# Replacements in a minibinder against a PorT family protein

The target was a PorT family protein from Flavobacteriia.

Target sequence: MEGPDSNTPRKSIVILLFLIPFITYSQYYQGLDIGLNSTTAEFNINGSSNSGRVTGFLVGYVYERDISDMLFLRLGLTFNRRTFEVNTIRGVTLYNEKYGSDAIEIPVNLGYYLNWNRRNFQFFIDAGFNIGYNNRAIVKNEDETVALDIGKDADIKRTAFGANGSMGLLIKKRLKVRLNYYYGLSNMANTDNYTWKNRTLSITLNYFLREKEVD

Starting binder sequence: DDDEEDAAVTDEELREMYEQFMRDMERGGDFAEIRKMFWRLMRLFRKRGKKMSELRREALFSYLANRVRLSQQ

Structure prediction before any mutation:
């Protein structure tokens, strides 16, 4: 039954009552994310894809919020260094070129715990999108490095957009081990005649510093 | 002296070099020479900033798209 303020306007009371379940049932976690990645890129419509080396990495901070017993929202702020290379042997000569891009990214994923009622060991999947801000890009060979211009009227666009999905394990509500795949959707090349879209596989460790504010 | 020779290249000469490079990319040829010209073009375009950015982008991505094919000829 209402308290002394039962004359509060009905619209205000309804709005407040609607908000209480979201506050009461929400749990959140936040912490560090680190990982290694392997990138290949698609160039042109008939583009070639080359396996990247496991030399790229990511470091970031992630926030997860449980929406229900089984659903969660994941947001991150990550620095992602992607590197790939093209090697060709012609006769006895090796021609090597490396390509790299550094981006600050905001992944936004919705996830699902496959065994949500287990307390110590949970499988999960998640999927969503990744908005990136390209900070640095290079092309290099054995002798020199050329920095690519980024932005309007430059070599590559400032922003990159893609889809990503993950699967993995949450251990004791503290540690996630994630296998993530990024599929670039927007064209990084700042031209209509060619494409550059990254395809990145990552393995990451995500350590949560807080859980239910009990730390 | 490559640095002094590069510094003396005019915008008209650079445009001609670009056009020749793009023809060589299409026709194929000696990959080592095409690769050497690509890297020289990147240095020369860098000195021009945004002035010739469209030519730089086209040369860059043409090379990236065809690099494997050209290296296998």
């Amino acid at each position: 039954m209402e308290g002394p303020d039962s004359n509060t306007p009905r619209k205000s009371i309804v709005i407040l009552l609607f908000l209480i379940p979201f506050i009461t049932y929400s749990q959140y976690y936040q912490g560090l994310d680190i990982g290694l990645n392997s990138t290949t890129a698609e160039f042109n419509i008939n583009g070639s894809s080359n396996s990247g080396r496991v030399t790229g990495f990511l470091v970031g901070y992630v926030y997860e919020r449980d929406i229900s017993d089984m659903l969660f929202l994941r947001l991150g702020l990550t620095f992602n260094r992607r590197t790939f290379e093209v090697n060709t042997i012609r006769g006895v000569t090796l021609y090597n070129e490396k390509y790299g891009s550094d981006a600050i990214e905001i992944p936004v994923n919705l996830g699902y715990y496959l065994n949500w009622n287990r307390r110590n060991f949970q499988f999960f999947i998640d999927a969503g999108f990744n908005i990136g801000y390209n900070n640095r890009a290079i092309v290099k060979n054995e002798d020199e490095t050329v920095a690519l211009d980024i932005g309007k009227d430059a070599d590559i666009k400032r922003t990159a957009f893609g889809a990503n999905g993950s699967m993995g394990l949450l251990i004791k509500k503290r540690l996630k081990v994630r296998l993530n795949y990024y599929y670039g959707l927007s064209n990084m090349a700042n031209t209509d005649n060619y494409t550059w879209k990254n395809r990145t596989l990552s393995i990451t460790l995500n350590y949560f510093l807080r859980e239910k504010e009990v730390d | 002296d490559d640095d002094e020779e590069d510094a003396a290249v005019t915008d008209e000469e650079l445009r001609e070099m670009y056009e020749q490079f793009m023809r060589d990319m299409e026709r194929g040829g000696d990959f080592a020479e095409i690769r050497k010209m690509f890297w020289r073009l990147m240095r020369l375009f860098r000195k021009r900033g945004k002035k010739m950015s469209e030519l730089r982008r086209e040369a860059l991505f043409s090379y990236l798209a065809n690099r494997v094919r050209l290296s296998q000829q």

All structures and binding effects described here were predicted by computation, not measured.

## Design 1: R43E/F61D

In the starting binder, R43 on helix 3 formed a salt bridge with target E144, and F61 on helix 4 lay against target D155, A189, T191, Y194 and W196. When R43E/F61D was introduced, predicted binding declined sharply. The binder could not be placed reliably. Both new carboxylates may have been repelled by acidic target residues, and an aromatic contact was sacrificed too.

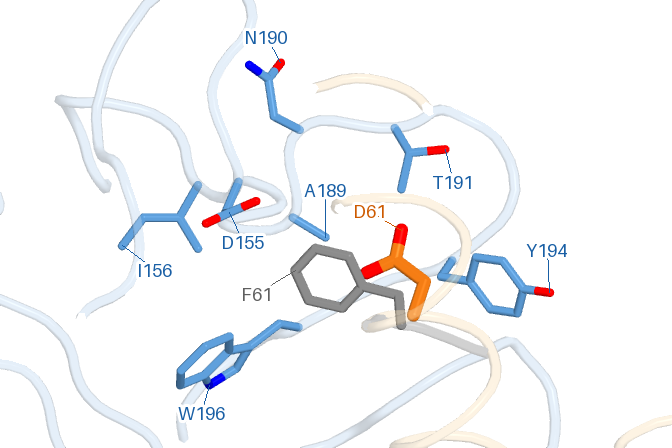
F61D overlaid on the starting pose, with the old side chain gray, the new one orange, and target residues including D155, Y194 and W196 blue. In every panel, a dashed line is a polar contact in that particular model; the text follows the consensus of the predictions, so the two can differ.

## Design 2: R35V/R46K

Binder R35 touched target Y95, hydrogen-bonded to the N96 backbone and paired with E97 and E142, while binder R46 only grazed target T145 to A147. In the presence of R35V/R46K, modelled binding appeared greatly diminished. No dependable pose emerged. Lysine preserved the charge at a marginal position, so losing the R35 salt bridges was the likelier cause.

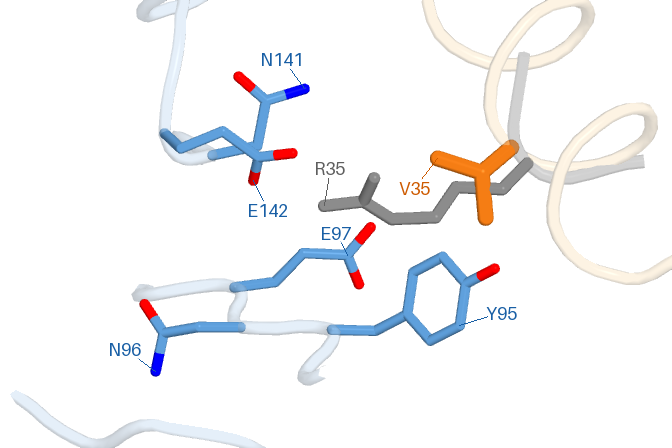
R35V overlaid on the starting pose, near target Y95, N96, E97 and E142.

## Design 3: R56Q/R67F

On helix 4, R56 bonded to the backbone of target A147 and paired with D155. Binder R67 touched target V86, bonded to T88 and the Y95 backbone, and paired with E97. The prediction was that R56Q/R67F strengthened binding, and this became the working design.

Q56 hydrogen-bonded to target D149 and D155, and F67 lay across target V86, N87, T88, Y95 and E97. Binder F31 and V68 gained contacts, while F61 and S71 lost some. Better nonpolar packing against the target's strands may have helped, but neither replacement was tested alone.

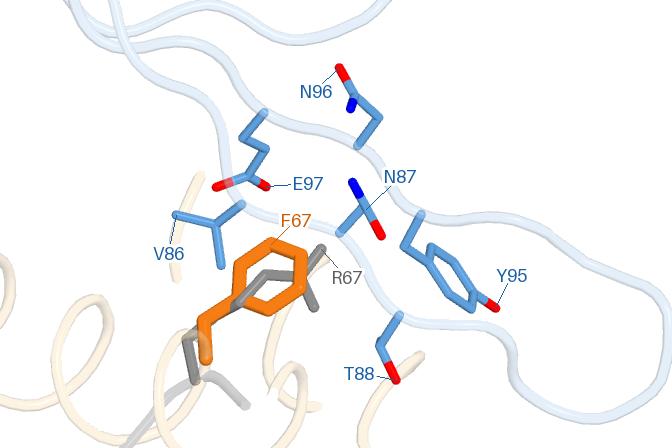
R67F beside target V86, T88, Y95 and E97.

## Design 4: M42L/F67S

M42 on helix 3 rested on target V146, and binder F67 covered the patch around target T88. When M42L/F67S entered the working design, predicted binding improved, and both replacements were carried forward.

L42 kept the V146 contact, whereas S67 only skimmed target V86 and T88. Binder R35 and Q56 also lost some interactions, so the contacts did not explain the gain. They did suggest that a ring at position 67 was dispensable.

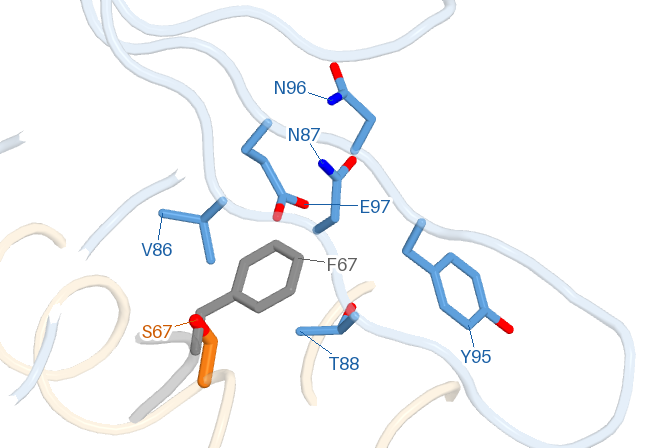
F67S beside target V86, T88, Y95 and E97.

## Design 5: R35I/S53F

Binder R35 still bridged target E97 and E142, and binder S53 hydrogen-bonded to the backbone of target D153. With R35I/S53F present, computed binding appeared much weaker. The pose was uncertain. Neither hydrophobic side chain could reproduce those polar bonds, and the result echoed design 2, although the bulk of F53 might also have interfered.

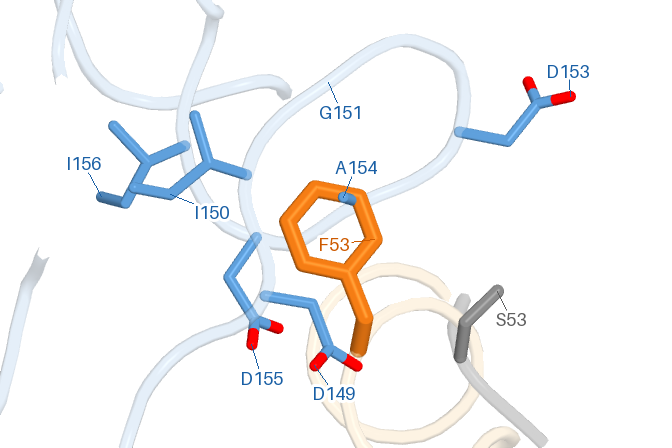
S53F overlaid on the working design's pose, near target D153, A154 and D155.

## Design 6: R43G/R57F

Binder R43 paired with target E144, while R57 on helix 4 bonded to the backbones of target D153 and N190 and leaned on D155. R43G/R57F was predicted to weaken binding greatly. G43 made no lasting contact, and F57 touched target D155, N190, T191 and Y194 without hydrogen bonds. Binder S53 also lost its bond. The new packing probably could not repay these polar losses, and glycine may have loosened helix 3.

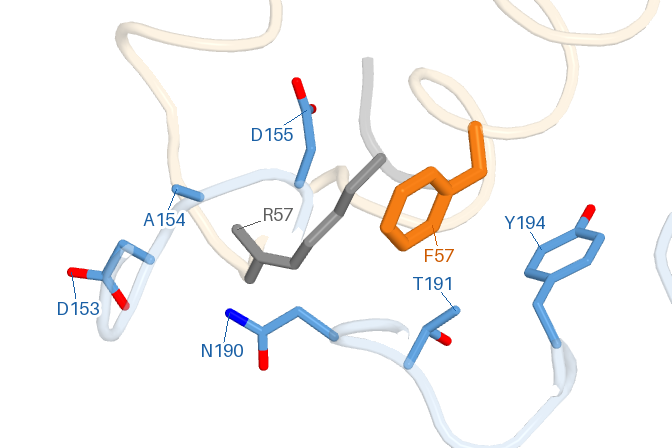
R57F among target D153, D155, N190 and Y194.

## Design 7: W39Y/Y63R

Binder W39 and Y63 both hydrogen-bonded to target E97, and W39 also spread over target V139, K140, N141, E144 and V146. When W39Y/Y63R was introduced, predicted binding fell steeply. No trustworthy pose was available, but altering both aromatic partners of E97 plausibly disturbed the fit of both helices.

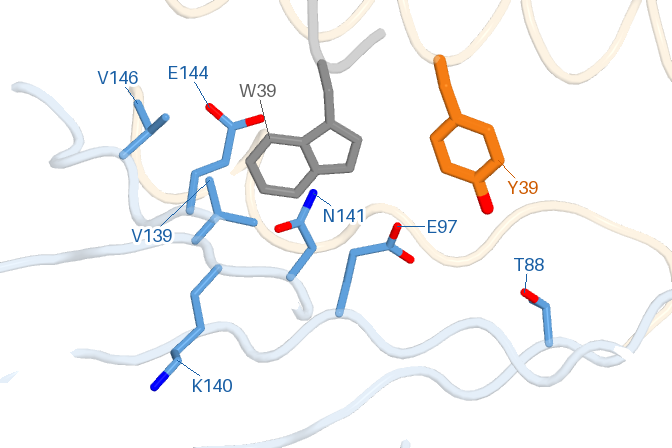
W39Y overlaid on the working design's pose, near target E97, V139, N141 and V146.

## Design 8: Q56R/N66Y

Binder Q56 hydrogen-bonded to target D155, while N66, further along helix 4, had no consistent target partner. In the presence of Q56R/N66Y, modelled binding appeared enhanced, making this the working design.

The restored R56 formed salt bridges with target D149 and D155 and bonded to the A147 backbone. Binder A32 and R35 gained packing against target Y95 and E97, respectively. A positive charge likely suited the acidic loop, although design 3 had improved while removing it. Y66 found no steady partner but could have acted indirectly.

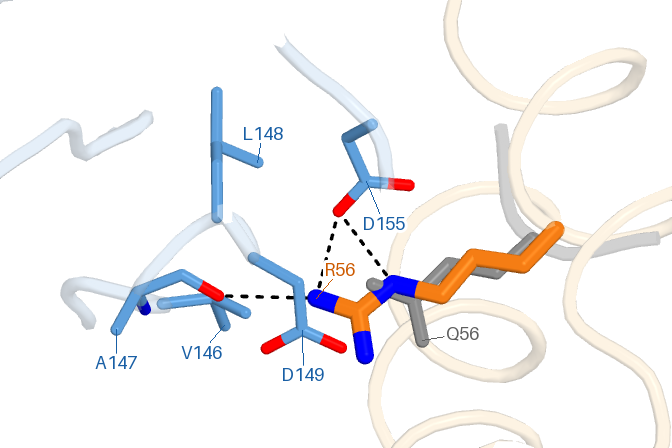
Q56R beside target A147, D149 and D155.

## Design 9: R57G/E58D

Binder R57 bonded to the backbones of target D153, A154 and N190, and binder E58 bonded to target N193. The expectation from modelling was that R57G/E58D weakened binding. G57 merely brushed target D155, and D58 scarcely reached target Y194. Both residues were apparently too short to maintain the bonds to these loops.

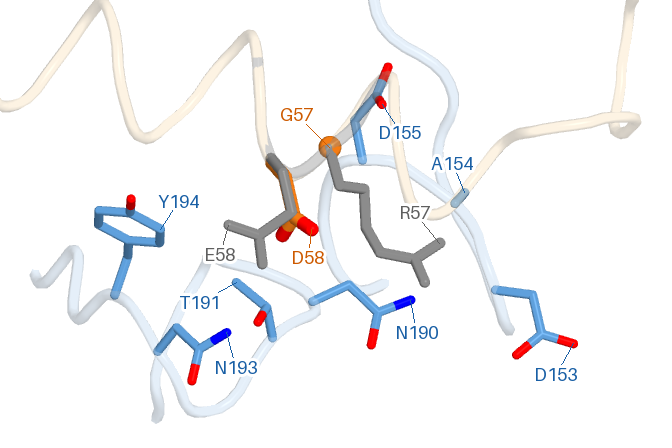
R57G/E58D near target D153, D155, N190, N193 and Y194.

## Design 10: R57H/Y63A

Binder R57 linked the target loops carrying D153 and N190, while binder Y63 touched and bonded to target E97. When R57H/Y63A was introduced, computed binding declined severely. H57 bonded to target D153, A154 and D155 but missed N190, and A63 lost steady contact. Since the decline exceeded that of design 9, which removed the R57 side chain entirely, losing Y63 probably mattered considerably.

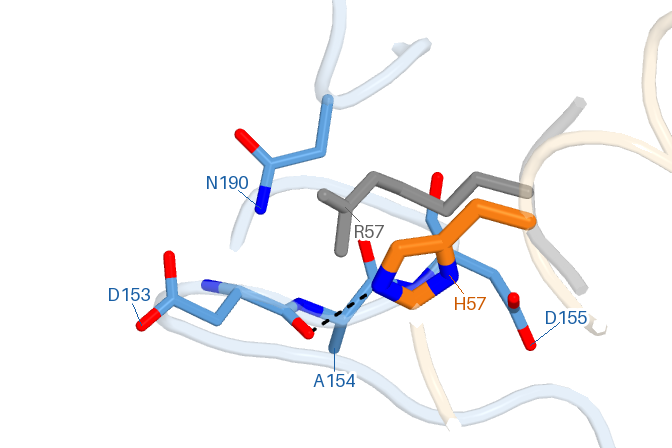
R57H beside target D153, A154, D155 and N190.

## Design 11: F31M/S67Y

F31 on helix 3 sat against target T88, R90 and Y95, and binder S67 lightly touched target V86 and T88. With F31M/S67Y present, predicted binding appeared greatly diminished.

M31 retained target R90 and Y95 but lost T88. Y67 contacted target V86, Y95 and E97 and bonded to the Y95 and N96 backbones, while binder R35 lost its packing against E97. Losing the F31 ring or crowding near R35 may have been responsible; added contacts did not guarantee a better prediction.

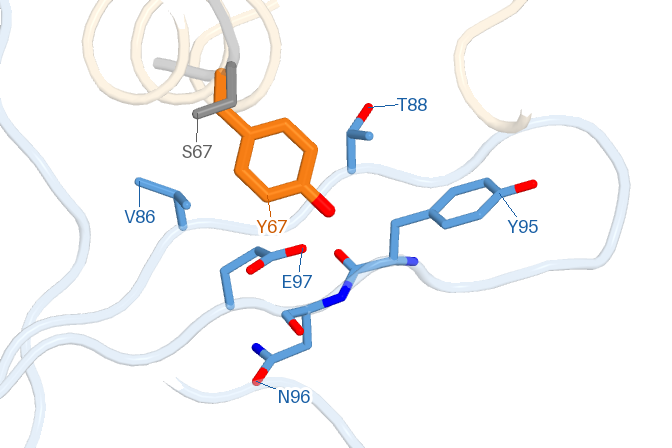
S67Y beside target V86, Y95, N96 and E97.

## Design 12: W39F/A65P

Binder W39 bonded to target E97 within a broad contact patch, and A65 on helix 4 touched target I45 and Y194. The prediction was that W39F/A65P left binding about unchanged, and the pair was not adopted.

F39 kept most of the patch but lost the hydrogen bond and target V146, while P65 kept alanine's partners. Aromatic packing at position 39 thus seemed more important than that bond. Proline usually strains a helix, so its apparent tolerance here was unusual.

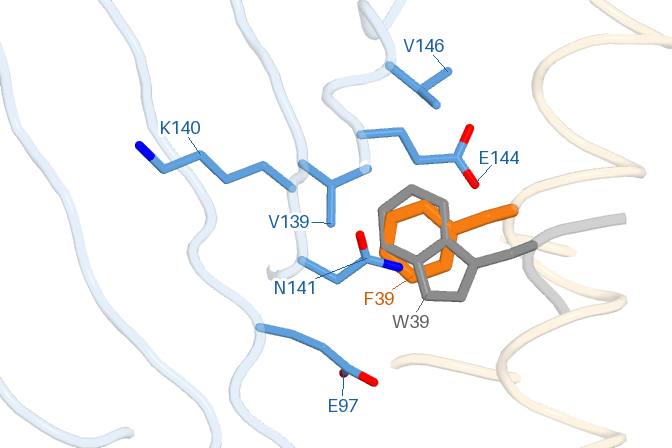
W39F among target E97, V139, K140, N141 and V146.

## Design 13: L42V/L70Y

Binder L42 touched target V146, and L70, late in helix 4, touched target T88 and R90. When L42V/L70Y was introduced, modelled binding declined. Both new residues kept the same partners, leaving the result unexplained by contacts. Valine's weaker helix preference or tyrosine's bulk might have contributed.

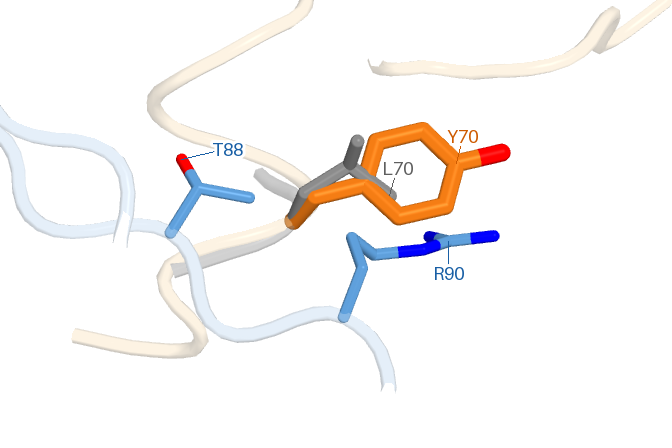
L70Y beside target T88 and R90.

## Design 14: F31G/L70A

Binder F31 and L70 both rested against target T88 and R90, with F31 also reaching Y95. In the presence of F31G/L70A, predicted binding appeared diminished. G31 and A70 made only glancing contact there, suggesting that this strand surface favored larger nonpolar side chains.

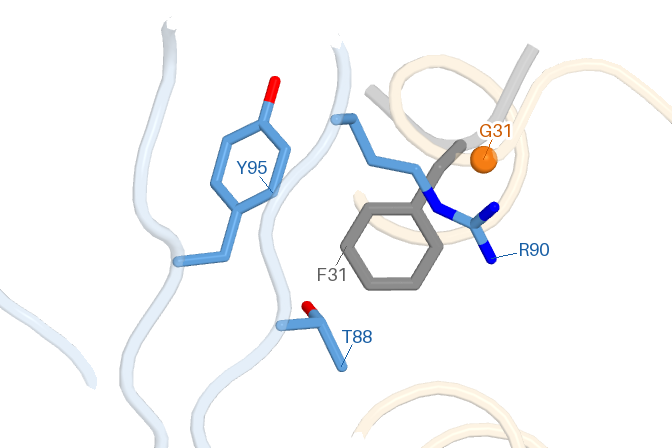
F31G near target T88, R90 and Y95.

## Design 15: W39F/F61T

Binder W39 covered the patch around target E97, and binder F61 nestled among target D155, A189, T191, Y194 and W196. W39F/F61T was predicted to weaken binding greatly. F39 behaved as before, but T61 reached only target N193 and Y194, and binder S53 and R57 lost bonds to the target backbone. Because W39F had been tolerated in design 12, losing F61 was the likelier cause, consistent with design 1.

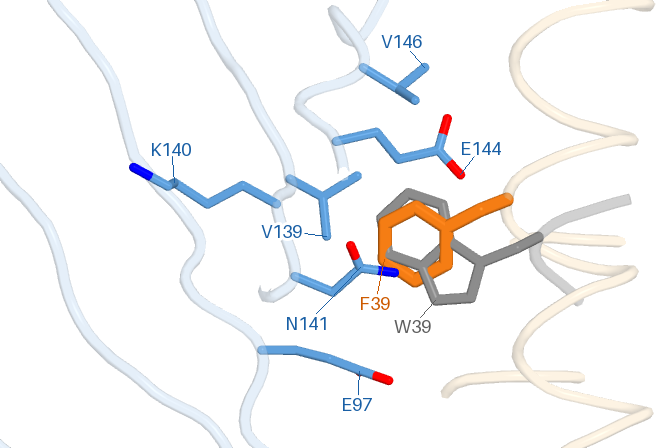
W39F beside target E97, V139, N141 and E144.

## Design 16: A32V/E58Y

Binder A32 touched target Y95, and binder E58 hydrogen-bonded to target N193. When A32V/E58Y was introduced, predicted binding held roughly steady, and the working design was retained. V32 still met Y95, while Y58 only grazed N193. The E58 bond therefore seemed dispensable, pointing to R57G as the main liability in design 9.

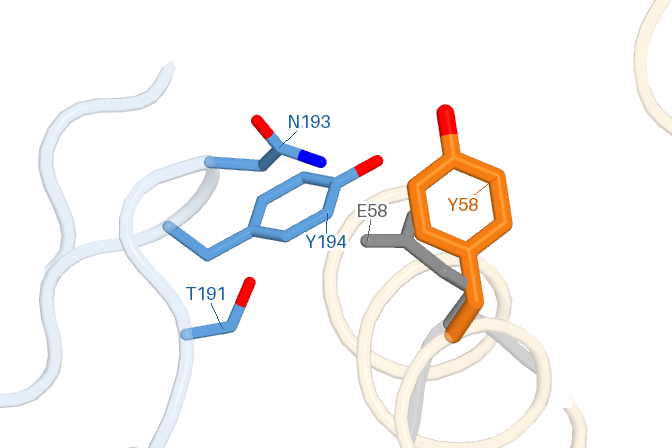
E58Y near target T191, N193 and Y194.

## The final design and what the target wanted

Design 8 was the best overall. It differed from the start by M42L/N66Y/R67S, had a confidently modelled interface, and was predicted to bind far better.

Final binder sequence: DDDEEDAAVTDEELREMYEQFMRDMERGGDFAEIRKMFWRLLRLFRKRGKKMSELRREALFSYLAYSVRLSQQ

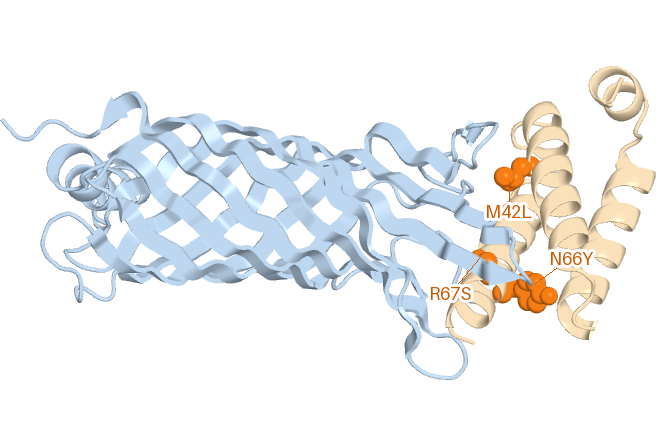
The final complex, with the target pale blue, the binder pale orange, and side chains that differ from the start as orange spheres.

On binder helix 3, the predictions favored a ring at 31 against target T88, R90 and Y95, a large aromatic at 39 near target E97, and leucine at 42 against target V146. They also favored arginines at 35 and 43, facing target E97, E142 and E144.

On helix 4, they favored serine at 53 and arginines at 56 and 57 along the target's acidic D149 to D155 loop, phenylalanine at 61 beside target Y194 and W196, and tyrosine at 63 bonding to target E97. The best combination also had tyrosine at 66, a small serine at 67 and leucine at 70, while binder positions 32 and 58 seemed permissive.

Because replacements came in pairs, these preferences remained inferences. Overall, the predictions argued against removing the arginines at 35, 43 and 57, placing acids opposite the target's acids, or giving up the rings at 31, 61 and 63.